Scientist: How does a nanobody grip a site where aromatic and aliphatic side chains lie among hydroxyls and charges? It has to cover greasy surface without stranding polar groups away from water. The target is a lipocalin-like domain-containing protein from Bacteroidota.

Target sequence: MNLKTWSLLGVVALGLMLSSCIEDDPAPQTPRSEVPAKMQGQWMYGTFSMTDFWKYDGSYVGNAFELAVAFDFKKNGEIEMYFMSSSAYYNCRTQAFTYEKGTVEFHDNNSFTMHPTEGSYRGFYTCSPSQNFNRKAKPDELKASTYYYTFETDEYGKEHLVIRFSPDDEDGSYFRPMQW

Starting nanobody: QVQLQESGGGLVQAGGSLRLSCAASGRTSKIKAYGWYRQAPGKEREFVATISSKGRTYYADSVKGRFTISRDNAKNTVYLQMNSLKPEDTAVYYCAASDNQWFWQFEGFFEGAGYWGQGTQVTVSS

Here is the predicted structure of the unmutated complex.
């Protein structure tokens, strides 16, 4: 018996996956799993218009400080993440917009890991516009992140997705369901 | 409001060490995380290290094993111990603080959130 021979025969599915590299290969696969039904859909911590996320050209006017995070968990294990921050000092505003998309895997310990495959980063500085940037993520910026989650229902019956950065954090970020 | 003041920068030879301090004042009880960023001339500001109010830490790959972030709760002060310094570490180092840990998730793009100091220069000679 040859272990190398059995290993090659035992990974026929691997051979099929390698055969997809011959012509129009699909994008490289990152880990993914089925998204739990309660997680599926769009969720937001904070408040921001998703229509304006892509349209901002340095003219946005809002509160002196804003921060929002949005997730879109898709049934097929794809995920999108949106981050926006804005602050103002002395009539100058600094804003950052981060978009990442990729795959998500759910674990048995009430956690999920996002594996980004692409990203878009924009920054705007109203008093120093030469420092503005708009670029794609570099490969070394596409790092996996693991989050811990629970669900909580408020006094009005509205469900929130609560995300924490570790299982022992007392505080969480409260995400409300959204549709954009 | 929270105000941040950095100190401890200066000139040091390669292989040497420096300890940066960031003193926070004002309404500091809501701070969930502190962070250090740096910016070399002509380069983008980059993430260095973060520590939450509960002591959890995260480091950029370029500084792991050489730099240590810590805090002194009694003094509302956050430190960056920088060992085995290299010329590539030459930069202005900025302290940042936030009441939200999402700040440190997005290396170099969370520039408009939270509270920032004015920076302290670190120069590492060869």
């Amino acid at each position: 018996m040859n272990l190398k021979t059995w290993s090659l025969l035992g990974v026929v599915a691997l051979g099929l996956m390698l055969s997809s590299c011959i012509e129009d290969d699909p994008a490289p696969q990152t880990p993914r799993s089925e998204v739990p039904a309660k997680m599926q859909g769009q969720w937001m911590y904070g408040t921001f218009s998703m229509t304006d996320f892509w349209k901002y050209d340095g003219s946005y006017v809002g509160n002196a400080f804003e921060l929002a995070v949005a997730f879109d968990f898709k049934k097929n294990g794809e995920i999108e993440m949106y981050f926006m921050s804005s602050s103002a000092y002395y009539n100058c505003r600094t804003q950052a917009f981060t978009y990442e998309k990729g795959t998500v895997e759910f674990h048995d310990n009430n956690s999920f890991t996002m594996h980004p495959t692409e990203g878009s980063y924009r920054g705007f500085y109203t008093c120093s516009p030469s420092q503005n940037f708009n670029r794609k993520a570099k490969p070394d910026e596409l790092k996996a992140s693991t989050y811990y989650y629970t669900f909580e229902t408020d006094e009005y019956g509205k469900e929130h997705l609560v995300i924490r950065f570790s299982p022992d954090d007392e505080d969480g970020s409260y995400f409300r369901p959204m549709q954009w | 409001q929270v105000q941040l003041q950095e100190s401890g920068g200066g000139l040091v030879q390669a292989g040497g060490s420096l300890r940066l301090s960031c003193a926070a004042s004002g309404r500091t009880s809501k701070i969930k995380a502190y962070g250090w960023y740096r910016q070399a001339p002509g380069k983008e500001r980059e993430f260095v290290a973060t520590i939450s109010s509960k002591g959890r830490t995260y480091y950029a790959d370029s500084v792991k094993g050489r730099f240590t972030i810590s805090r002194d709760n009694a003094k509302n002060t956050v430190y960056l111990q920088m060992n085995s310094l290299k010329p590539e570490d030459t930069a202005v180092y900025y302290c940042a603080a936030s009441d939200n840990q999402w700040f440190w998730q997005f290396e170099g793009f969370f520039e408009g959130a939270g509270y920032w100091g004015q920076g302290t220069q670190v120069t590492v000679s060869s």

Colleague: The structures and the direction of every binding change are computed predictions, unconfirmed by measurement. At the start, the binder's CDR3 loop lies mainly against the target's strands, using Gln101, Trp102, Gln105, Phe106, Phe110, Glu111 and the backbone of Gly112.

Scientist: Taking the best design so far as each variant's parent, what does W102V/G114V in CDR3 do?

Colleague: It is predicted to bind worse. Trp102 sits among the target's Tyr45, Val69, Phe71, Tyr147, Ile163, Phe165 and Phe175 and hydrogen-bonds to its Ser173, while Gly114 has no consistent partner. The variant cannot be placed reliably, and neither mutation can be blamed alone.

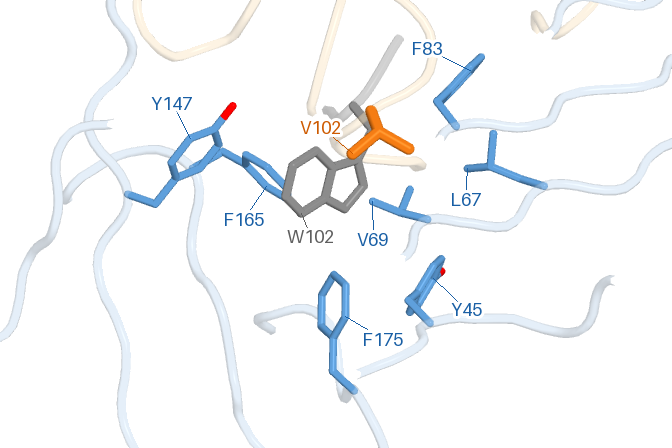
W102V near target Tyr45, Val69 and Phe175, with the old side chain gray, the new one orange and target residues blue. Throughout, dashed lines are the polar contacts of just the one model drawn; some don't hold up in repeat predictions, and the text doesn't count them.

Scientist: What about W102I alone?

Colleague: Predicted binding is reduced, again without a dependable pose. Isoleucine is hydrophobic, but probably too small to replace the indole ring, and its side chain cannot hydrogen-bond.

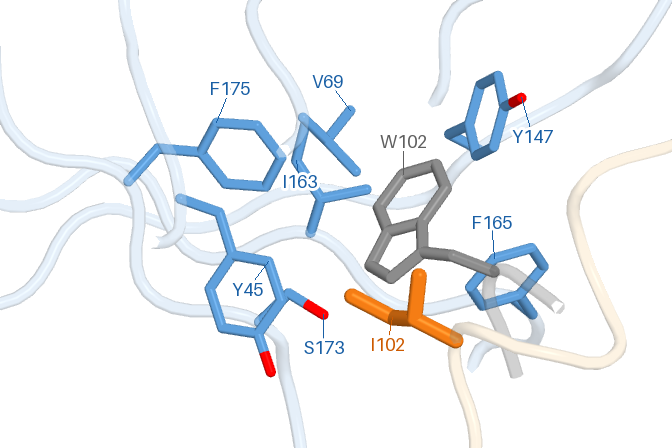
W102I laid onto the parent's pose, near target Tyr45, Ile163 and Ser173.

Scientist: And W102M?

Colleague: That is predicted to be damaging too, and its placement is uncertain. Methionine is flexible and unbranched, but flexibility apparently cannot substitute for a broad, flat ring with a hydrogen-bond donor.

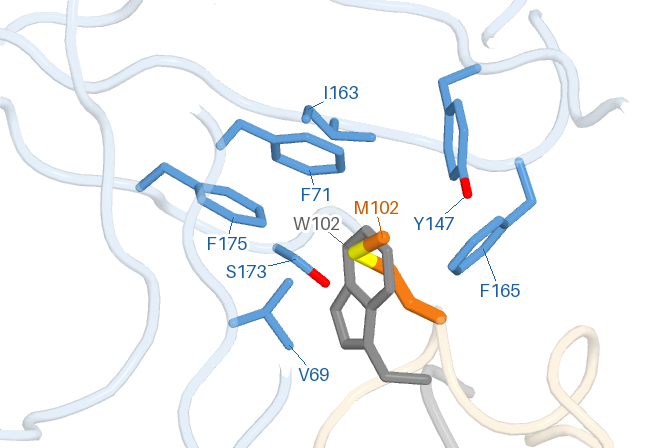
W102M near target Val69, Phe71 and Tyr147.

Scientist: How does R56S/W102I fare?

Colleague: It is predicted to bind worse. Arg56, in CDR2, has no stable target contact in the parent, and the variant gives no trustworthy pose. The serine does not rescue the isoleucine, and the starting design remains the parent.

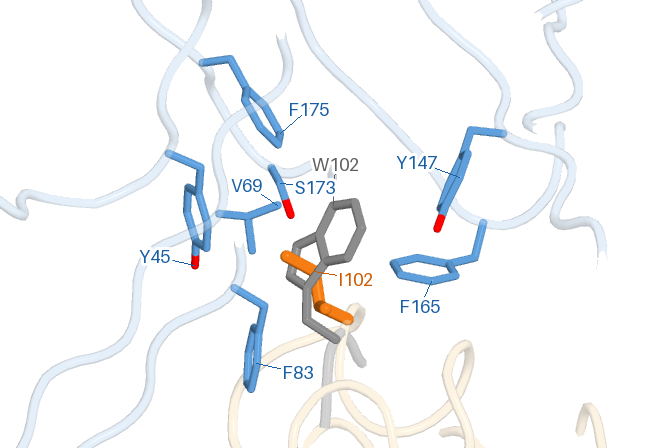
W102I from this double variant, laid onto the parent's pose near target Tyr45, Phe83 and Phe165.

Scientist: What happens with Q105K/G108R in CDR3?

Colleague: The modelled interface improves, and this becomes the parent. Gln105 hydrogen-bonds to target Ser145 and Tyr147 and rests against Tyr147 and Phe165. In a shifted pose, Lys105 keeps the Ser145 bond and the Phe165 contact, as suits a hydrocarbon stem with a polar tip. Arg108 grazes target Tyr121 and Glu141, where glycine has no steady partner. The two contributions cannot be separated.

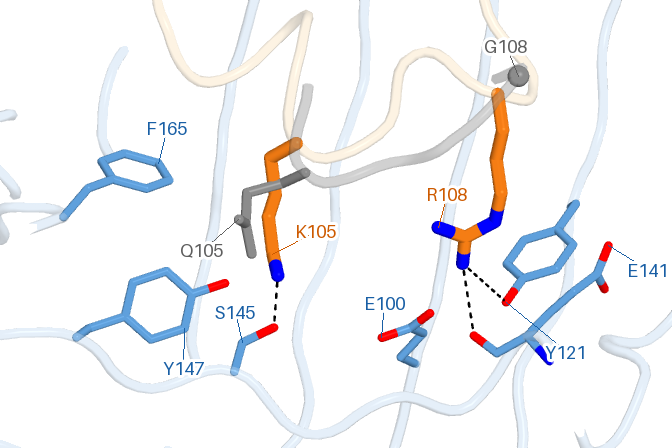
Q105K/G108R near target Tyr121, Glu141, Ser145 and Phe165.

Scientist: What does W102I do in this parent?

Colleague: Predicted binding is greatly reduced. The parent's tryptophan has the same hydrophobic pocket and bond to target Ser173, whereas the isoleucine variant finds no convincing pose.

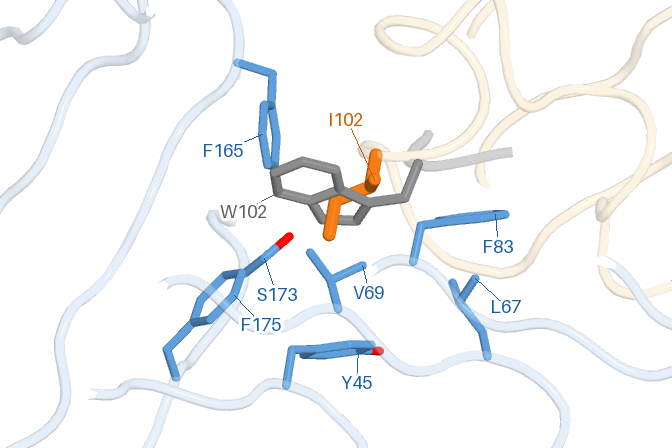
W102I near target Tyr45, Leu67 and Phe175.

Scientist: And the neighbouring pair W102I/F103Y?

Colleague: The modelled interface deteriorates. The pose moves, and Ile102 reaches target Tyr45, Leu67, Val69, Phe165 and Ser173, but loses Phe71, Tyr147, Ile163, Phe175 and the hydrogen bond. That suggests a partly filled pocket. Tyr103 meets target Leu67 just as Phe103 does. Elsewhere, Arg56 gains a salt bridge to target Asp168, and Lys105 loses its bond to target Ser145.

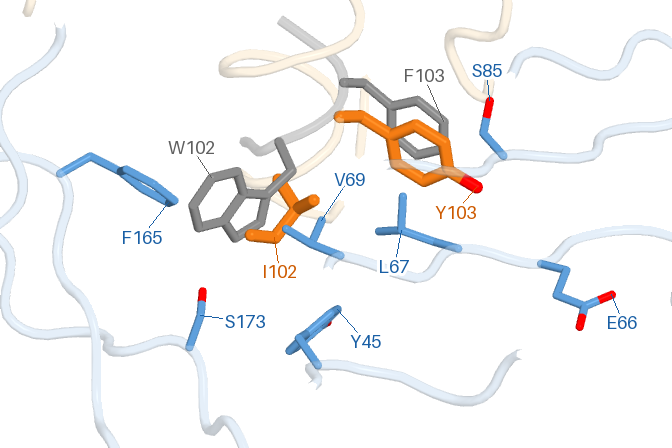
W102I/F103Y near target Tyr45, Leu67 and Val69.

Scientist: What about N100D/F106R, also in CDR3?

Colleague: It is predicted to bind better, and both mutations are carried forward. Binder Asp100 keeps the asparagine's hydrogen bond to target Tyr45 and contact with Leu67, and adds packing against Tyr45. Position 106 exchanges the target's Met81, Phe83 and Thr98 for a salt bridge to its Glu100 and hydrogen bonds to Ser145 and Tyr147, polar groups suited to arginine. The pose also shifts, bringing framework Gln39 to target Gln131 and framework Glu44 to target Phe133 and Arg135, so no single change gets the credit.

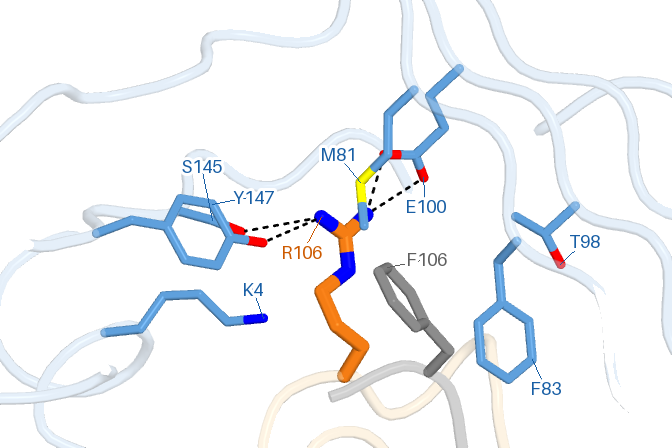
F106R near target Phe83, Glu100, Ser145 and Tyr147.

Scientist: Further along the loop, how does G112D/A113E do?

Colleague: Predicted binding is reduced. In the parent, both backbones hydrogen-bond to target Ser85, and Gly112 also bonds to the backbone of target Ser86. Afterwards, Asp112 lies against target Thr94 and Glu113 bonds to Ser85, while the pose moves and those framework contacts disappear. Larger, charged residues may hinder the backbone's close approach.

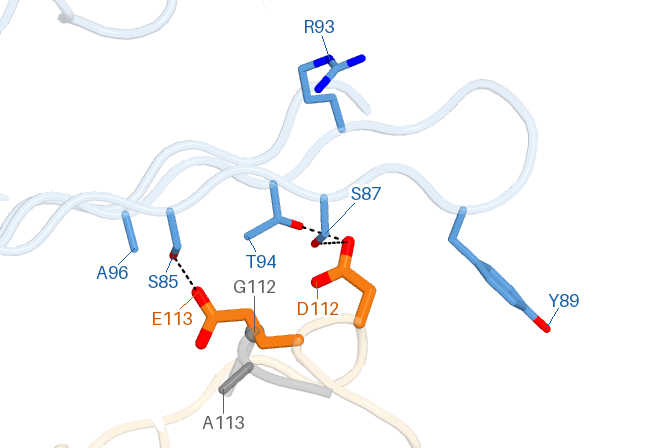
G112D/A113E, with the old binder laid onto the new pose, near target Ser85, Ser87 and Thr94.

Scientist: What does W104E do in CDR3?

Colleague: It is predicted to be advantageous and joins the parent. Glutamate lies against target Phe165 as tryptophan does, so this position seems not to need a large ring. The contacts do not explain the gain: binder Gln39, Glu44 and Arg56 each lose an interaction.

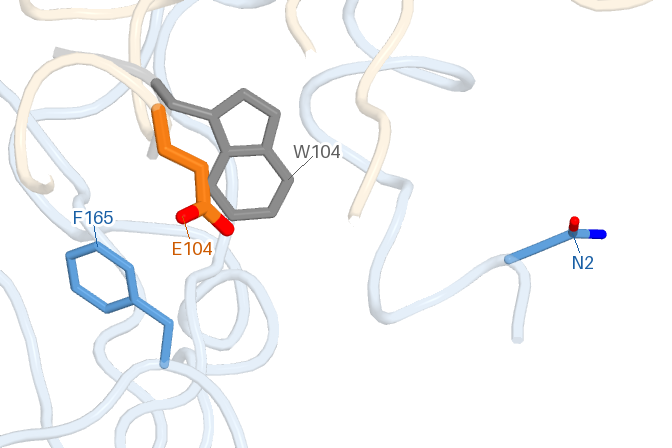
W104E near target Asn2 and Phe165.

Scientist: And the reversion R106F?

Colleague: It is predicted to bind much worse. Arg106 has no persistent contact in this parent, while phenylalanine regains target Met81, Phe83 and Thr98. However, the pose shifts, and salt bridges from binder Lys32, Glu44 and Arg56 to target Asp171, Arg135 and Asp169, respectively, are lost. The local packing may come at the expense of the wider arrangement.

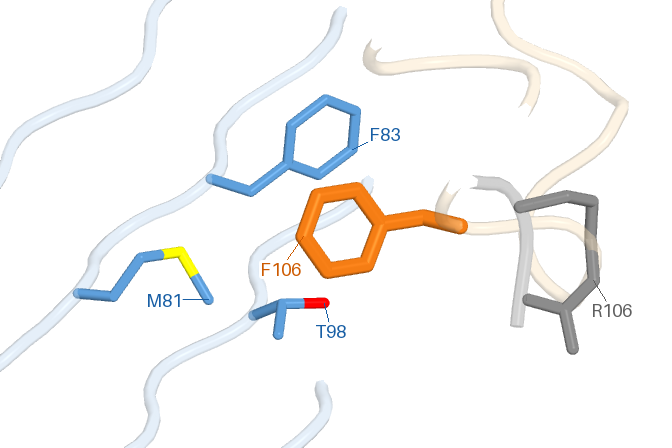
R106F near target Met81, Phe83 and Thr98.

Scientist: What about Y58K in CDR2?

Colleague: Predicted binding is improved, so Lys58 is kept. Neither residue consistently touches the target. Binder Arg108 gains packing against target Tyr121, but the contacts offer no direct explanation.

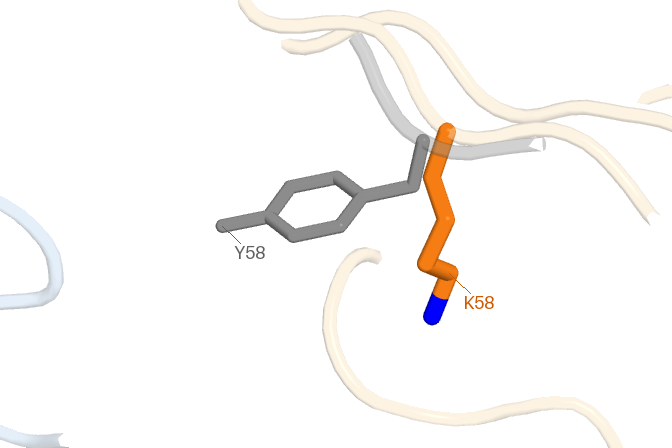
Y58K, with no target residue close enough to be drawn.

Scientist: Back in CDR3, how does A113G fare?

Colleague: The modelled interface deteriorates sharply. Alanine only brushes target Phe65 and Ser87, and glycine only brushes Ser85 and Ser87. Yet the pose changes: Phe103 gains packing, while binder Asp100, Gln101 and Trp102 lose interactions with target Phe65, Ser173 and Leu67, respectively. Alanine may help hold the loop's shape, since glycine allows more backbone freedom.

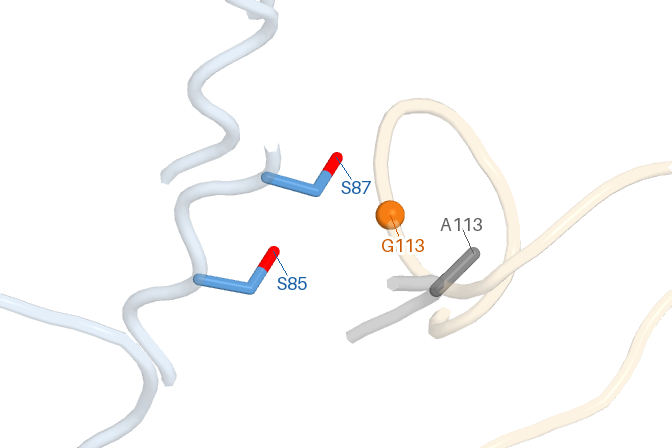
A113G near target Ser85 and Ser87.

Scientist: What happens with R108Y/G112E?

Colleague: The pair is predicted to be very damaging. Arg108 forms a salt bridge with target Glu100 and lies against Tyr121 and Glu141. Neutral tyrosine cannot form that bridge, and contacts target Glu141 and Lys143. Glu112 reaches target Phe83, Ala96 and Thr98 but lacks glycine's backbone bond to Ser85. Despite new contacts elsewhere, the existing bridges of binder Lys32 and Glu44 also break. Either mutation could be responsible.

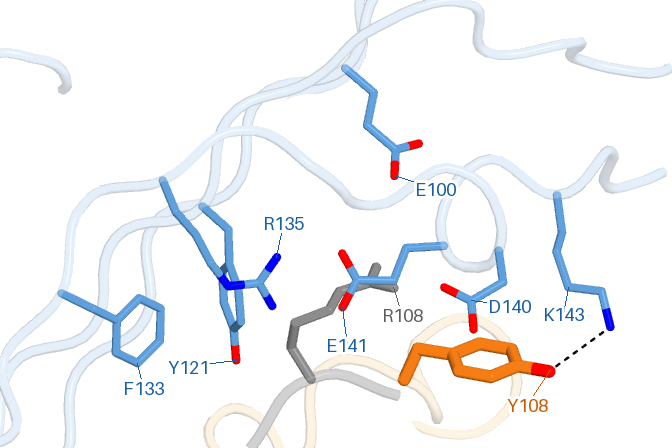
R108Y near target Glu100, Tyr121, Glu141 and Lys143.

Scientist: And E104Q?

Colleague: It is predicted to bind worse. Glu104 only skims target Phe165, and glutamine makes no lasting contact. Meanwhile, binder Arg108 switches its salt bridge from target Glu100 to Glu141 and approaches the target's like-charged Arg135. The charge at 104 may therefore matter indirectly, through the loop's arrangement.

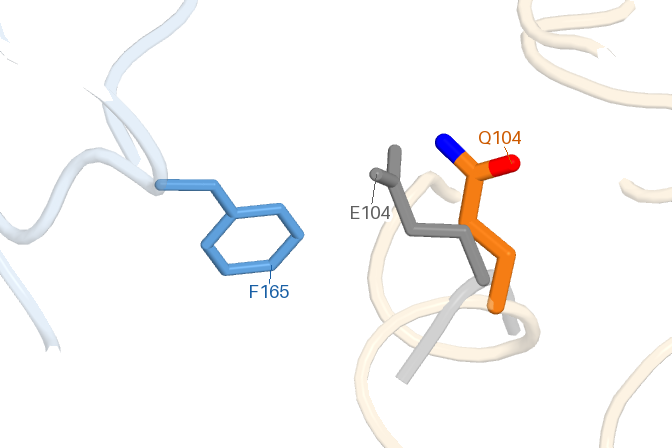
E104Q near target Phe165.

Scientist: What does E111F do in the same loop?

Colleague: Predicted binding is reduced. Glu111 rests on target Phe83 and hydrogen-bonds to Thr98, whereas phenylalanine, unable to make that bond, meets target Ala96 and Phe133. Arg108 loses target Glu100 and Tyr121, and Gly112 loses its bond to target Ser85. The new hydrophobic contact apparently does not repay these losses.

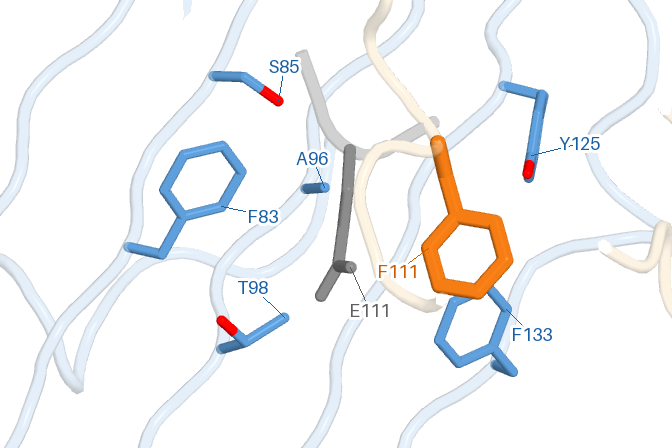
E111F near target Phe83, Ala96, Thr98 and Phe133.

Scientist: How about the reversion D100N?

Colleague: Predicted binding is essentially unchanged, and the parent keeps aspartate. Both residues hydrogen-bond to target Tyr45 and contact its Phe65 and Leu67, so size and hydrogen bonding seem to matter more than charge.

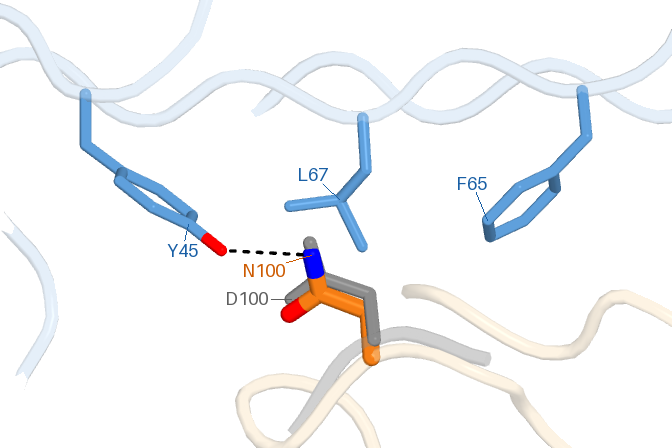
D100N near target Tyr45, Phe65 and Leu67.

Scientist: And W102I in the present parent?

Colleague: It is predicted to bind far worse. Of the tryptophan's partners, isoleucine retains only target Leu67, Val69 and Phe165. The pose shifts, binder Asp100 leaves target Phe65, and Gly112 loses its bond to target Ser85. The smaller side chain again seems unable to fill the pocket.

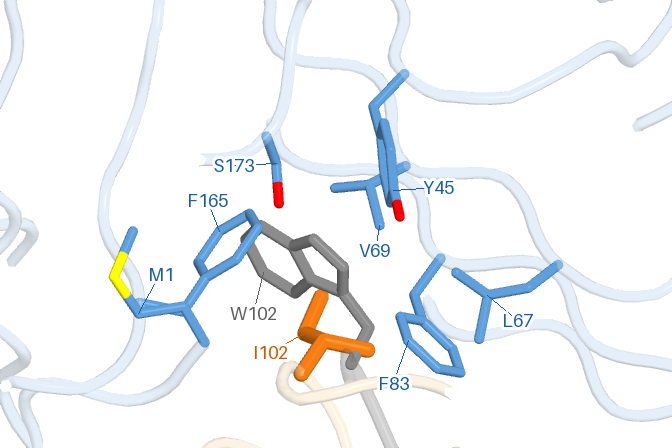
W102I near target Leu67, Val69, Phe165 and Ser173.

Scientist: Which design is best overall?

Colleague: The one carrying Y58K/N100D/W104E/Q105K/F106R/G108R. It is predicted to bind far better than the start, and its interface is modelled with confidence.

Final sequence: QVQLQESGGGLVQAGGSLRLSCAASGRTSKIKAYGWYRQAPGKEREFVATISSKGRTKYADSVKGRFTISRDNAKNTVYLQMNSLKPEDTAVYYCAASDDQWFEKRERFFEGAGYWGQGTQVTVSS

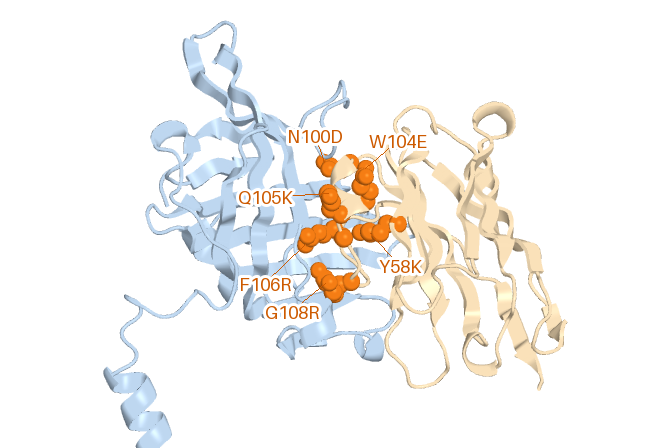
The final complex, with the target pale blue, the binder pale orange and side chains that differ from the start as orange spheres.

Scientist: So what does this target want from a binder?

Colleague: The predictions favor tryptophan at binder position 102, filling the aromatic-rich pocket and bonding to target Ser173. Phe110 covers another patch, including target Tyr125 and Phe133, though no variant tests it. Around them, the favored loop has aspartate or asparagine at 100 for target Tyr45, glutamate at 111 for target Thr98, and Gly112 bonding through its backbone to target Ser85, followed by alanine.

Lys105 lies against target Tyr147 and Phe165, and Arg108 pairs with target Glu100, although their predicted benefit is only seen jointly. Lys58, Glu104 and Arg106 are each favored over an aromatic residue, probably for indirect reasons. Binder Lys32, Glu44, Arg56 and Glu107 add salt bridges to target Asp171, Arg135, Asp169 and Lys143, respectively.

The predictions argue against smaller aliphatic residues at 102, phenylalanine at 106 or 111, glutamine at 104, glycine at 113, and the pairs G112D/A113E and R108Y/G112E. New hydrophobic contact is not favored here when it costs the surrounding hydrogen bonds and salt bridges.